The target is a bacterial acylphosphatase: MKVHWKITLLGKVQGVWFRKSTQHEARKLGLTGFVKNEKDGSVYIEVEGEEAAVSEFVAWCSHGPDLASVKNVSMTKSDLEGFNSFVIA

The starting binder is a nanobody, numbered sequentially along its chain: EVQLVESGGGLVQAGGSLRLSCAASGFTFSTSSFGWYRQAPGKQRVVVASIYASGRTYYSNSVKGRFTISRDNAKNTVYLQMNSLKPEDTAVYYCAKIDVNLRTVPTRVKFYWGQGTQVTVSS

Predicted structure:
Amino acid sequence: MKVHWKITLLGKVQGVWFRKSTQHEARKLGLTGFVKNEKDGSVYIEVEGEEAAVSEFVAWCSHGPDLASVKNVSMTKSDLEGFNSFVIA
Amino acid sequence: EVQLVESGGGLVQAGGSLRLSCAASGFTFSTSSFGWYRQAPGKQRVVVASIYASGRTYYSNSVKGRFTISRDNAKNTVYLQMNSLKPEDTAVYYCAKIDVNLRTVPTRVKFYWGQGTQVTVSS
Repeated sequence: MKVHWKITLLGKVQGVWFRKSTQHEARKLGLTGFVKNEKDGSVYIEVEGEEAAVSEFVAWCSHGPDLASVKNVSMTKSDLEGFNSFVIA
Repeated sequence: EVQLVESGGGLVQAGGSLRLSCAASGFTFSTSSFGWYRQAPGKQRVVVASIYASGRTYYSNSVKGRFTISRDNAKNTVYLQMNSLKPEDTAVYYCAKIDVNLRTVPTRVKFYWGQGTQVTVSS
């Protein structure tokens, strides 16, 4: 079952290679979407794919790469967009 | 009730090996994701390795090639094999259950922690 989730990550999440690490992890899981830095210091992700793969991806997002410190993971389900790849926006 | 009990820590010389175990109970083990975290004195608790329900793993750069996370679904146990230990690996090591529930309202990401096991690596 394919799902689409909007994810916001708060904490020490910018300037720590989070976006590149996210792209790598999403692609390993066969997920599509994008990741970007927001002006407020958060990282914003839209991810699309199989529910089990999205759940695993979120588990990775909860800790992020070595230098990151994720304090909060906020999520909202949304309609499928039909993304073709996972990109850094 | 989620319970995680770590064991296998101790004192070891640099270059040595230890195997940590995390016995889990109170939930369905085979569909859960886990991690090993460590905390050195005066520092934040940081990720060391993760293993997901799929069996896929993640390793921090500081331990890649030296540490191996694994799981045994029959024994409800997560392991961390630590080889080529260095003094900088000295820390309290914590097992964590990483609970992602995409079906609750609100959607939930929560950590459950064990009590920790001390690893001390002498030079």

None of these binders has been made or assayed, so all structures and binding effects are predictions.

With R103W, in the binder's CDR3, predicted affinity for the target falls. The arginine forms a salt bridge with target E51, whereas tryptophan rests against that glutamate and hydrogen-bonds to it. Binder Y58 also loses a hydrogen bond to the backbone of target D66. A bulky neutral ring is probably a poor neighbor for E51, and the starting design remains the incumbent.

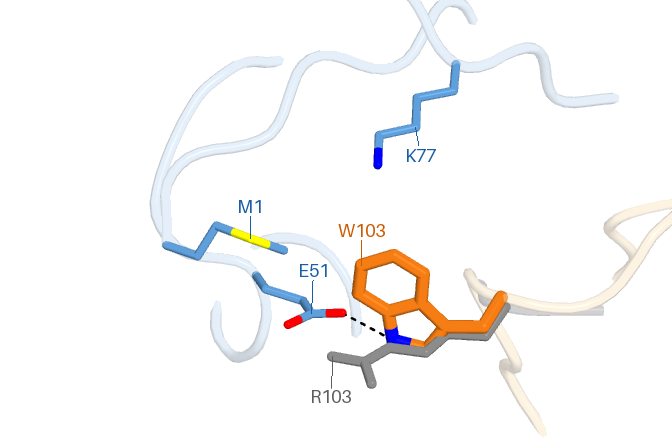
R103W near target M1, E51 and K77, with the old side chain in gray, the new in orange and target residues in blue. The close-ups each come from a single predicted structure, whose polar contacts are dashed; the text goes by what most predictions agree on, which may be fewer bonds.

Computed affinity following V105P turns out higher. Neither residue makes a persistent target contact at this CDR3 position, and binder T107 even loses its packing against target M75, so the contacts do not explain the gain. Proline restricts the backbone and may steady a useful loop shape. V105P is carried forward.

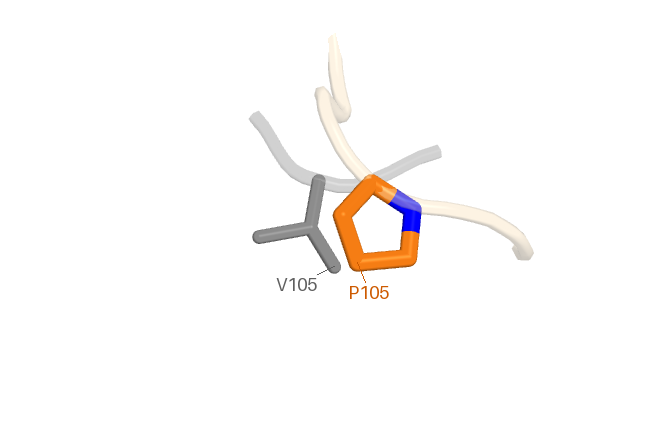
V105P, with no target residue near enough to draw.

As a result of S54Y, in CDR2, modelled affinity is lost. The serine hydrogen-bonds to E56 on a target helix, while tyrosine only grazes target A52. The short side chain seems to place its hydroxyl where the much longer one cannot, and S54 stays.

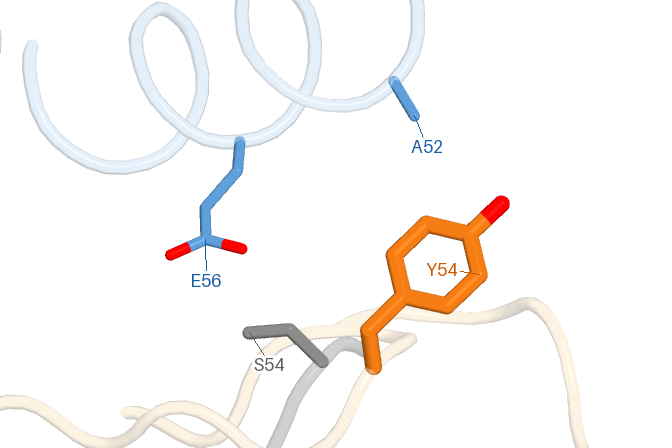
S54Y beside target A52 and E56.

In our computational screen, Y52H is predicted to weaken binding greatly. This CDR2 tyrosine lies across target E56, A59 and W60 and hydrogen-bonds to target H63. Histidine retains only E56, to which it adds a hydrogen bond, and binder V100 loses target S55. The smaller ring apparently cannot span this stretch of helix, so Y52 is kept.

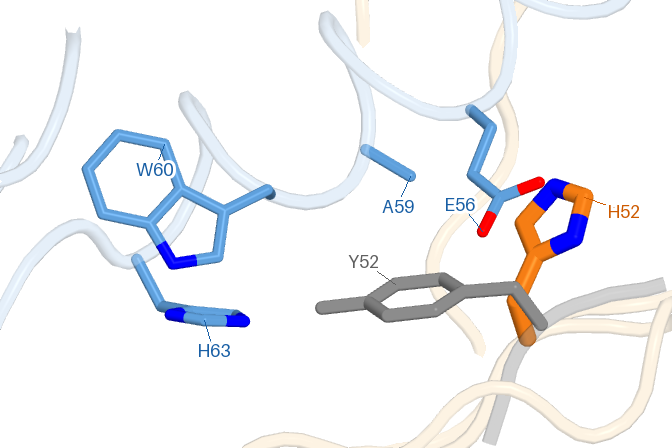
Y52H against target E56, A59, W60 and H63.

For the modelled complex, R56K with N101R is an affinity-reducing change. In CDR2, R56 forms salt bridges with target E25 and E56 and leans on target L29, despite the nearby positive charge of target K28. Lysine keeps only the L29 contact. Binder Y52 and Y58 lose hydrogen bonds, although S54 and T57 gain some through their backbones. Binder position 101 merely brushes target M75 either way, making the lost salt bridges the likelier cause, but neither mutation is isolated. Both are dropped.

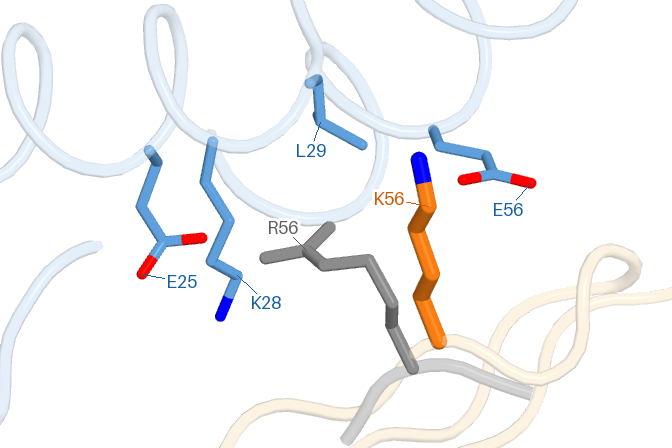
R56K among target E25, K28, L29 and E56.

In comparison to the incumbent, the candidate carrying R56Y shows a predicted loss of affinity. Tyrosine hydrogen-bonds to target E25 and K28 and lies against K28 and L29. It removes the pairing of like charges but gives up both salt bridges, which appear to be worth more. Binder R56 stays.

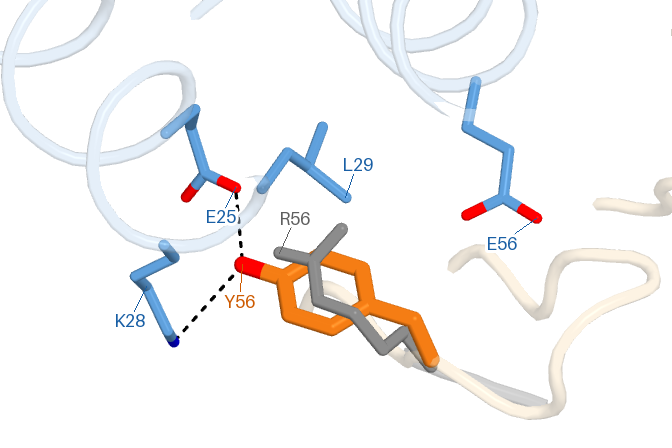
R56Y among target E25, K28, L29 and E56.

With Y59H, predicted affinity stays about where it was. Although this position belongs to CDR2, neither side chain engages the target consistently, which may explain the indifference. The incumbent is unchanged.

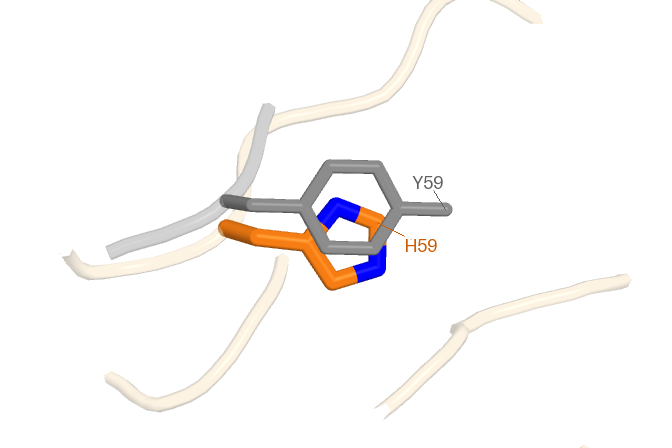
Y59H, with no target residue in drawing range.

Modelled affinity following I98L turns out lower. Both isomers sit against target A59 from CDR3, but with leucine, binder V100 no longer packs against target S55. Moving the side-chain branch by one carbon may disturb the neighboring fit, so even this conservative mutation is set aside.

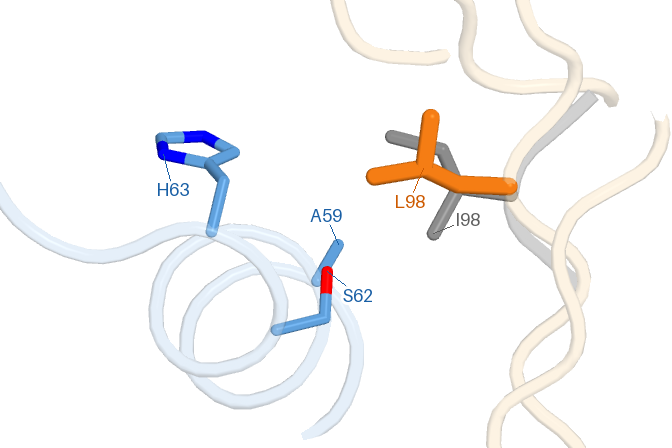
I98L near target A59, S62 and H63.

As a result of V100M and N101E together, much predicted affinity is lost. Binder V100 nestles against target S55, V58 and A59, whereas methionine meets target M75 instead, and binder E101 finds no lasting partner. CDR3 gains backbone hydrogen bonds to the target strand at V73 and M75, while binder R56, I98 and L102 lose helix contacts. This suggests a shifted pose, and the pair is rejected.

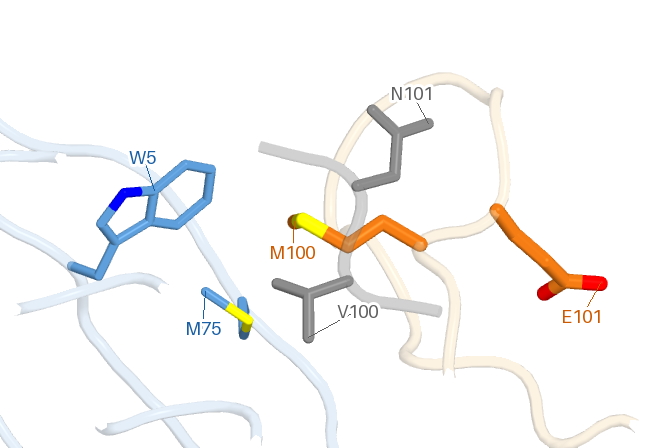
V100M and N101E near target W5 and M75, with the old binder superimposed on the new pose.

In the screen, V100M alone is predicted to weaken binding. Methionine keeps target V58 and A59 but loses S55. Strand hydrogen bonds again appear, while binder R56, Y58 and I98 lose packing against target L29, W60 and A59, respectively. The site seems to prefer compact valine, which is retained. The milder loss here suggests that N101E adds to the damage in the preceding pair.

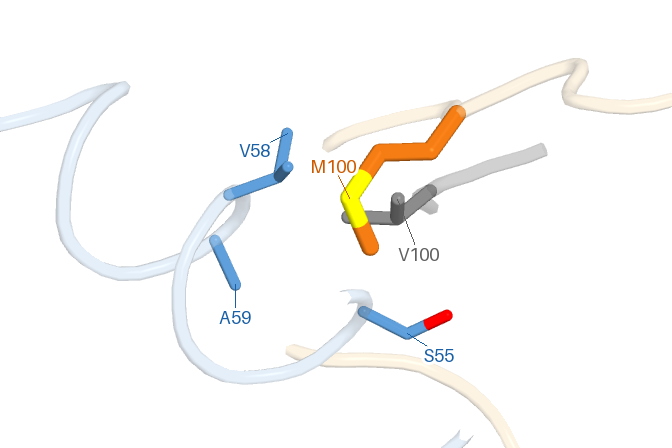
V100M against target S55, V58 and A59.

For the binder in complex with the target, Y52W with V100Y is predicted to be a strongly affinity-reducing change. No reliable binding arrangement emerges, so there are no new contacts to interpret. Both mutations enlarge residues that meet the target helix around A59, making crowding plausible, but their shares cannot be separated. Neither is kept.

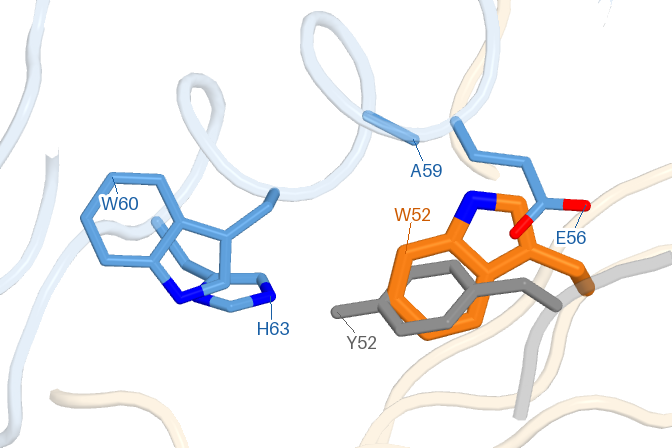
Y52W with target E56, A59, W60 and H63.

Compared with the incumbent, the candidate carrying L102W and R108W in CDR3 shows a loss of computed affinity. Binder L102 contacts target W5, V54, S55 and M75, and its replacement exchanges V54 for V58. Binder R108 only skims target M75, whereas W108 packs against both W5 and M75. Meanwhile, binder V100 loses target S55, binder T107 loses target W5, and the salt bridge to target E51 disappears. The two large rings may displace their neighbors, and both are discarded.

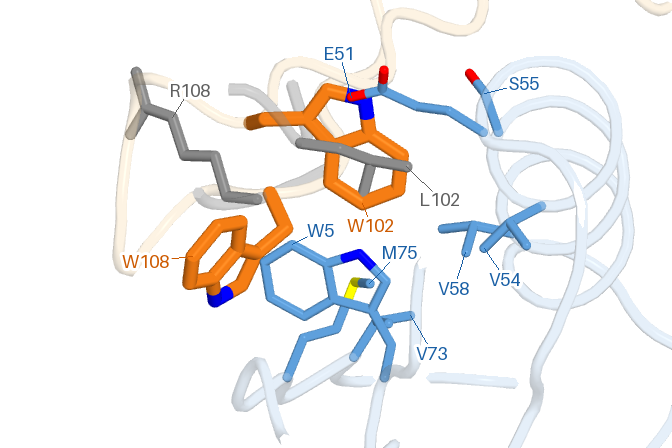
L102W and R108W with target residues including W5, V54, S55, V58 and M75.

With R56K and R108Y, expected affinity falls. Lysine again makes neither salt bridge and now only grazes target K28 and L29, while binder position 108 remains marginal to target M75. As in the earlier R56K candidate, binder Y52 loses target W60 and H63, and binder Y58 loses a hydrogen bond to target D66. The repetition suggests, without proving, that arginine's broad, forked tip matters beyond its charge. The incumbent stands.

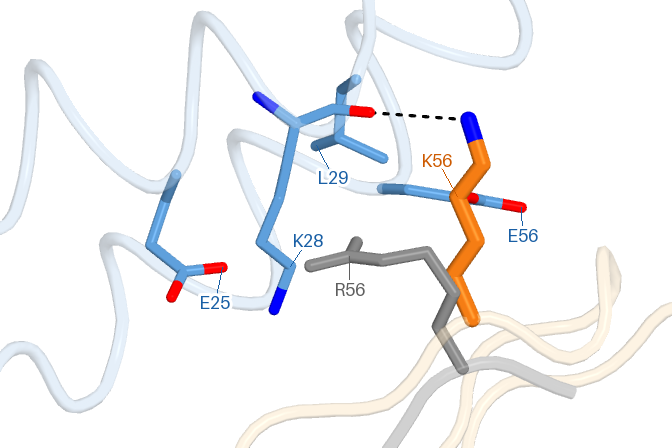
R56K near target E25, K28, L29 and E56.

Predicted affinity following Y58W, in CDR2, turns out higher. Tyrosine packs against target W60 and H63 and hydrogen-bonds to the backbone and side chain of target D66. Tryptophan gives up those bonds but extends the packing to target P65. Its broader face probably suits this patch of rings well enough to repay the loss. Y58W joins V105P in the incumbent.

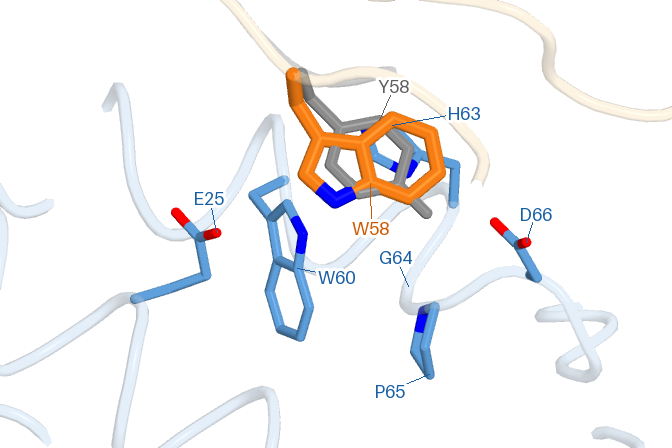
Y58W with target residues including W60, H63, P65 and D66.

As a result of W58K and V100Q, a great deal of modelled affinity is lost. Lysine trades the ring packing for a salt bridge with target E25, close to the like-charged target K28. Glutamine hydrogen-bonds to target S55 and the backbone of A59, but retains packing only with V58. Binder S50 and Y52 lose their hydrogen bonds to target H63, though binder Y37 gains one. The new polar contacts seem a poor substitute for nonpolar packing, and the pair is dropped.

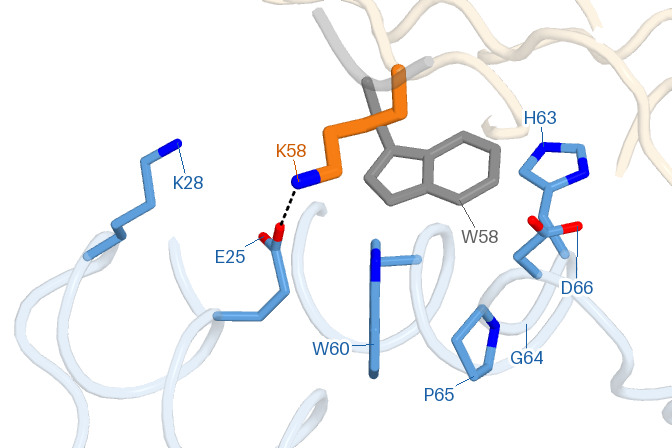
W58K with target residues including E25, K28, W60, H63 and P65.

Our screen predicts that S50Q weakens binding. Both serine and glutamine hydrogen-bond to target H63 from this CDR2 position, but with glutamine, binder Y52 loses its own bond to that histidine. The longer side chain may upset an arrangement in which two residues share a partner, and S50 stays.

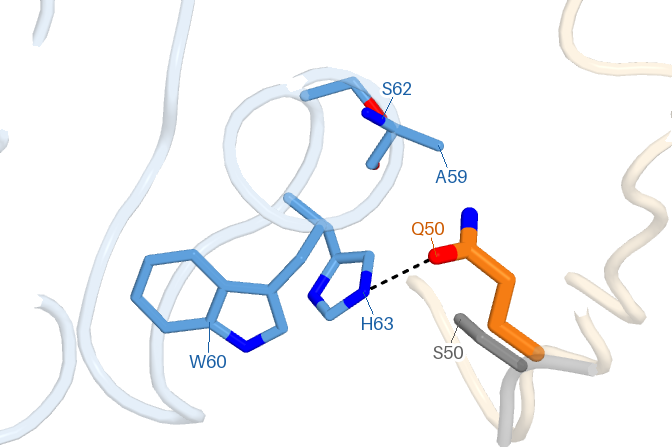
S50Q near target A59, W60, S62 and H63.

For the computed complex, W58S is a sharply affinity-reducing change. Serine scarcely reaches target W60 and H63 and loses P65 altogether. This single mutation supports the inference that the patch needs a large ring to cover it, so binder W58 is retained.

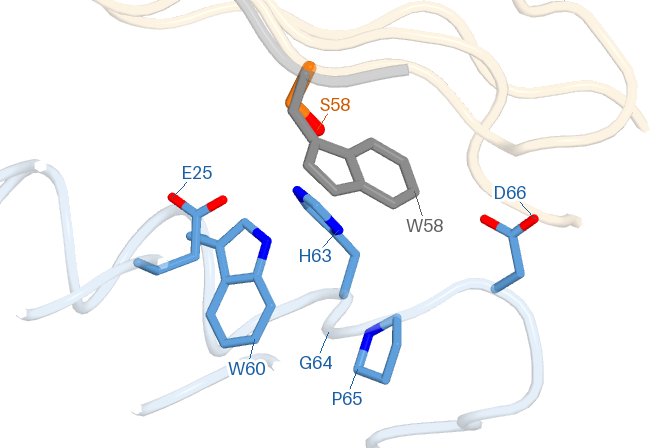
W58S with target residues including W60, H63 and P65.

In comparison to the incumbent, the candidate carrying R103S and R108E shows a predicted gain in affinity. By now binder R103 only brushes target E51, so serine, which has no stable contact, gives up little. Binder E108 replaces a glancing contact with target M75 by hydrogen-bonding to target N72 and resting on S74. Binder V109 gains a backbone-to-backbone hydrogen bond with target V73, while binder R56 loses target L29. Closer pairing with the strand may explain the gain, though neither mutation is tried alone. Both are carried forward.

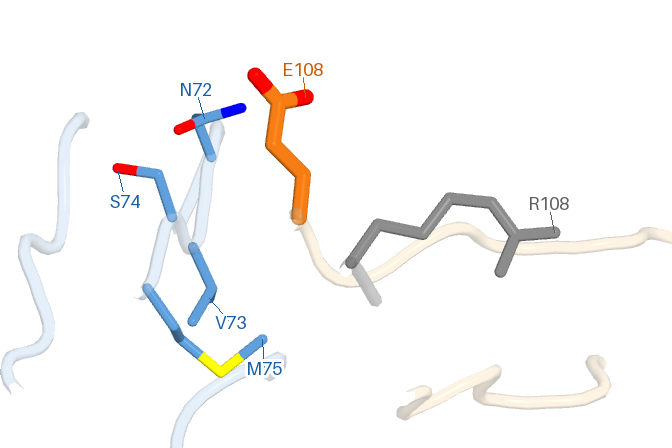
R108E along target N72, V73, S74 and M75.

With S33V and S54Y, predicted affinity falls steeply. In CDR1, valine turns a faint contact with target A59 into packing. Tyrosine again forfeits the hydrogen bond to target E56, and binder N61 loses one to target D66. The earlier result for S54Y suggests that it contributes, but the effect of S33V itself is unresolved. Neither is adopted.

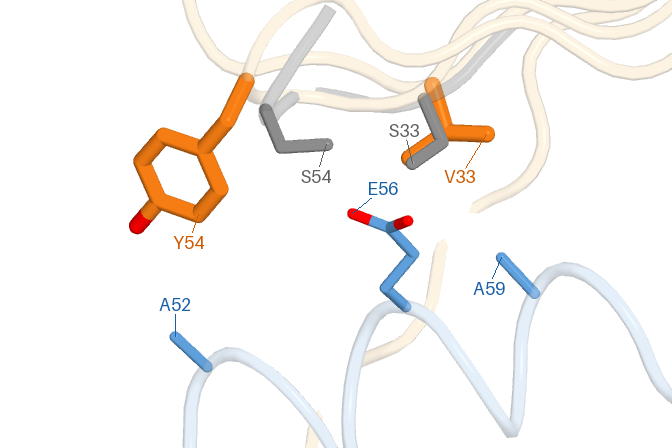
S33V and S54Y near target A52, E56 and A59.

The best design carries Y58W, R103S, V105P and R108E, has a confidently modelled interface, and is predicted to bind far better than the start: EVQLVESGGGLVQAGGSLRLSCAASGFTFSTSSFGWYRQAPGKQRVVVASIYASGRTWYSNSVKGRFTISRDNAKNTVYLQMNSLKPEDTAVYYCAKIDVNLSTPPTEVKFYWGQGTQVTVSS

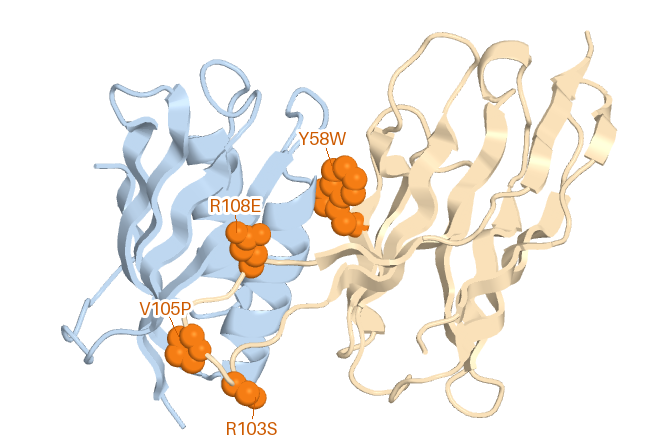
The final complex, with the target in pale blue, the binder in pale orange and the side chains of Y58W, R103S, V105P and R108E as orange spheres.

The predictions favor a binder whose CDR2 covers the target's helical surface with aromatic rings: tryptophan at 58 against target W60 and H63, and tyrosine at 52 reaching from target E56 to H63. Around these, they favor small serines at binder positions 50 and 54, bonding to target H63 and E56, and arginine at 56, bridging target E25 and E56. Framework V47 and N61 contact target H63 and D66, though neither is varied.

In CDR3, the predictions favor branched aliphatic residues, I98, V100 and L102, against the target helix from V54 to A59, and backbone pairing of binder T107 and V109 with target M75 and V73. They also favor proline at 105, which in the final model rests on target W5 and K77, and E108 in combination with S103. They argue against shrinking the rings at binder positions 52 and 58, lengthening the serines at 50 and 54, giving up the salt bridges at 56, or reshaping and enlarging the aliphatic side chains of CDR3. A new contact is best judged together with what its neighbors lose.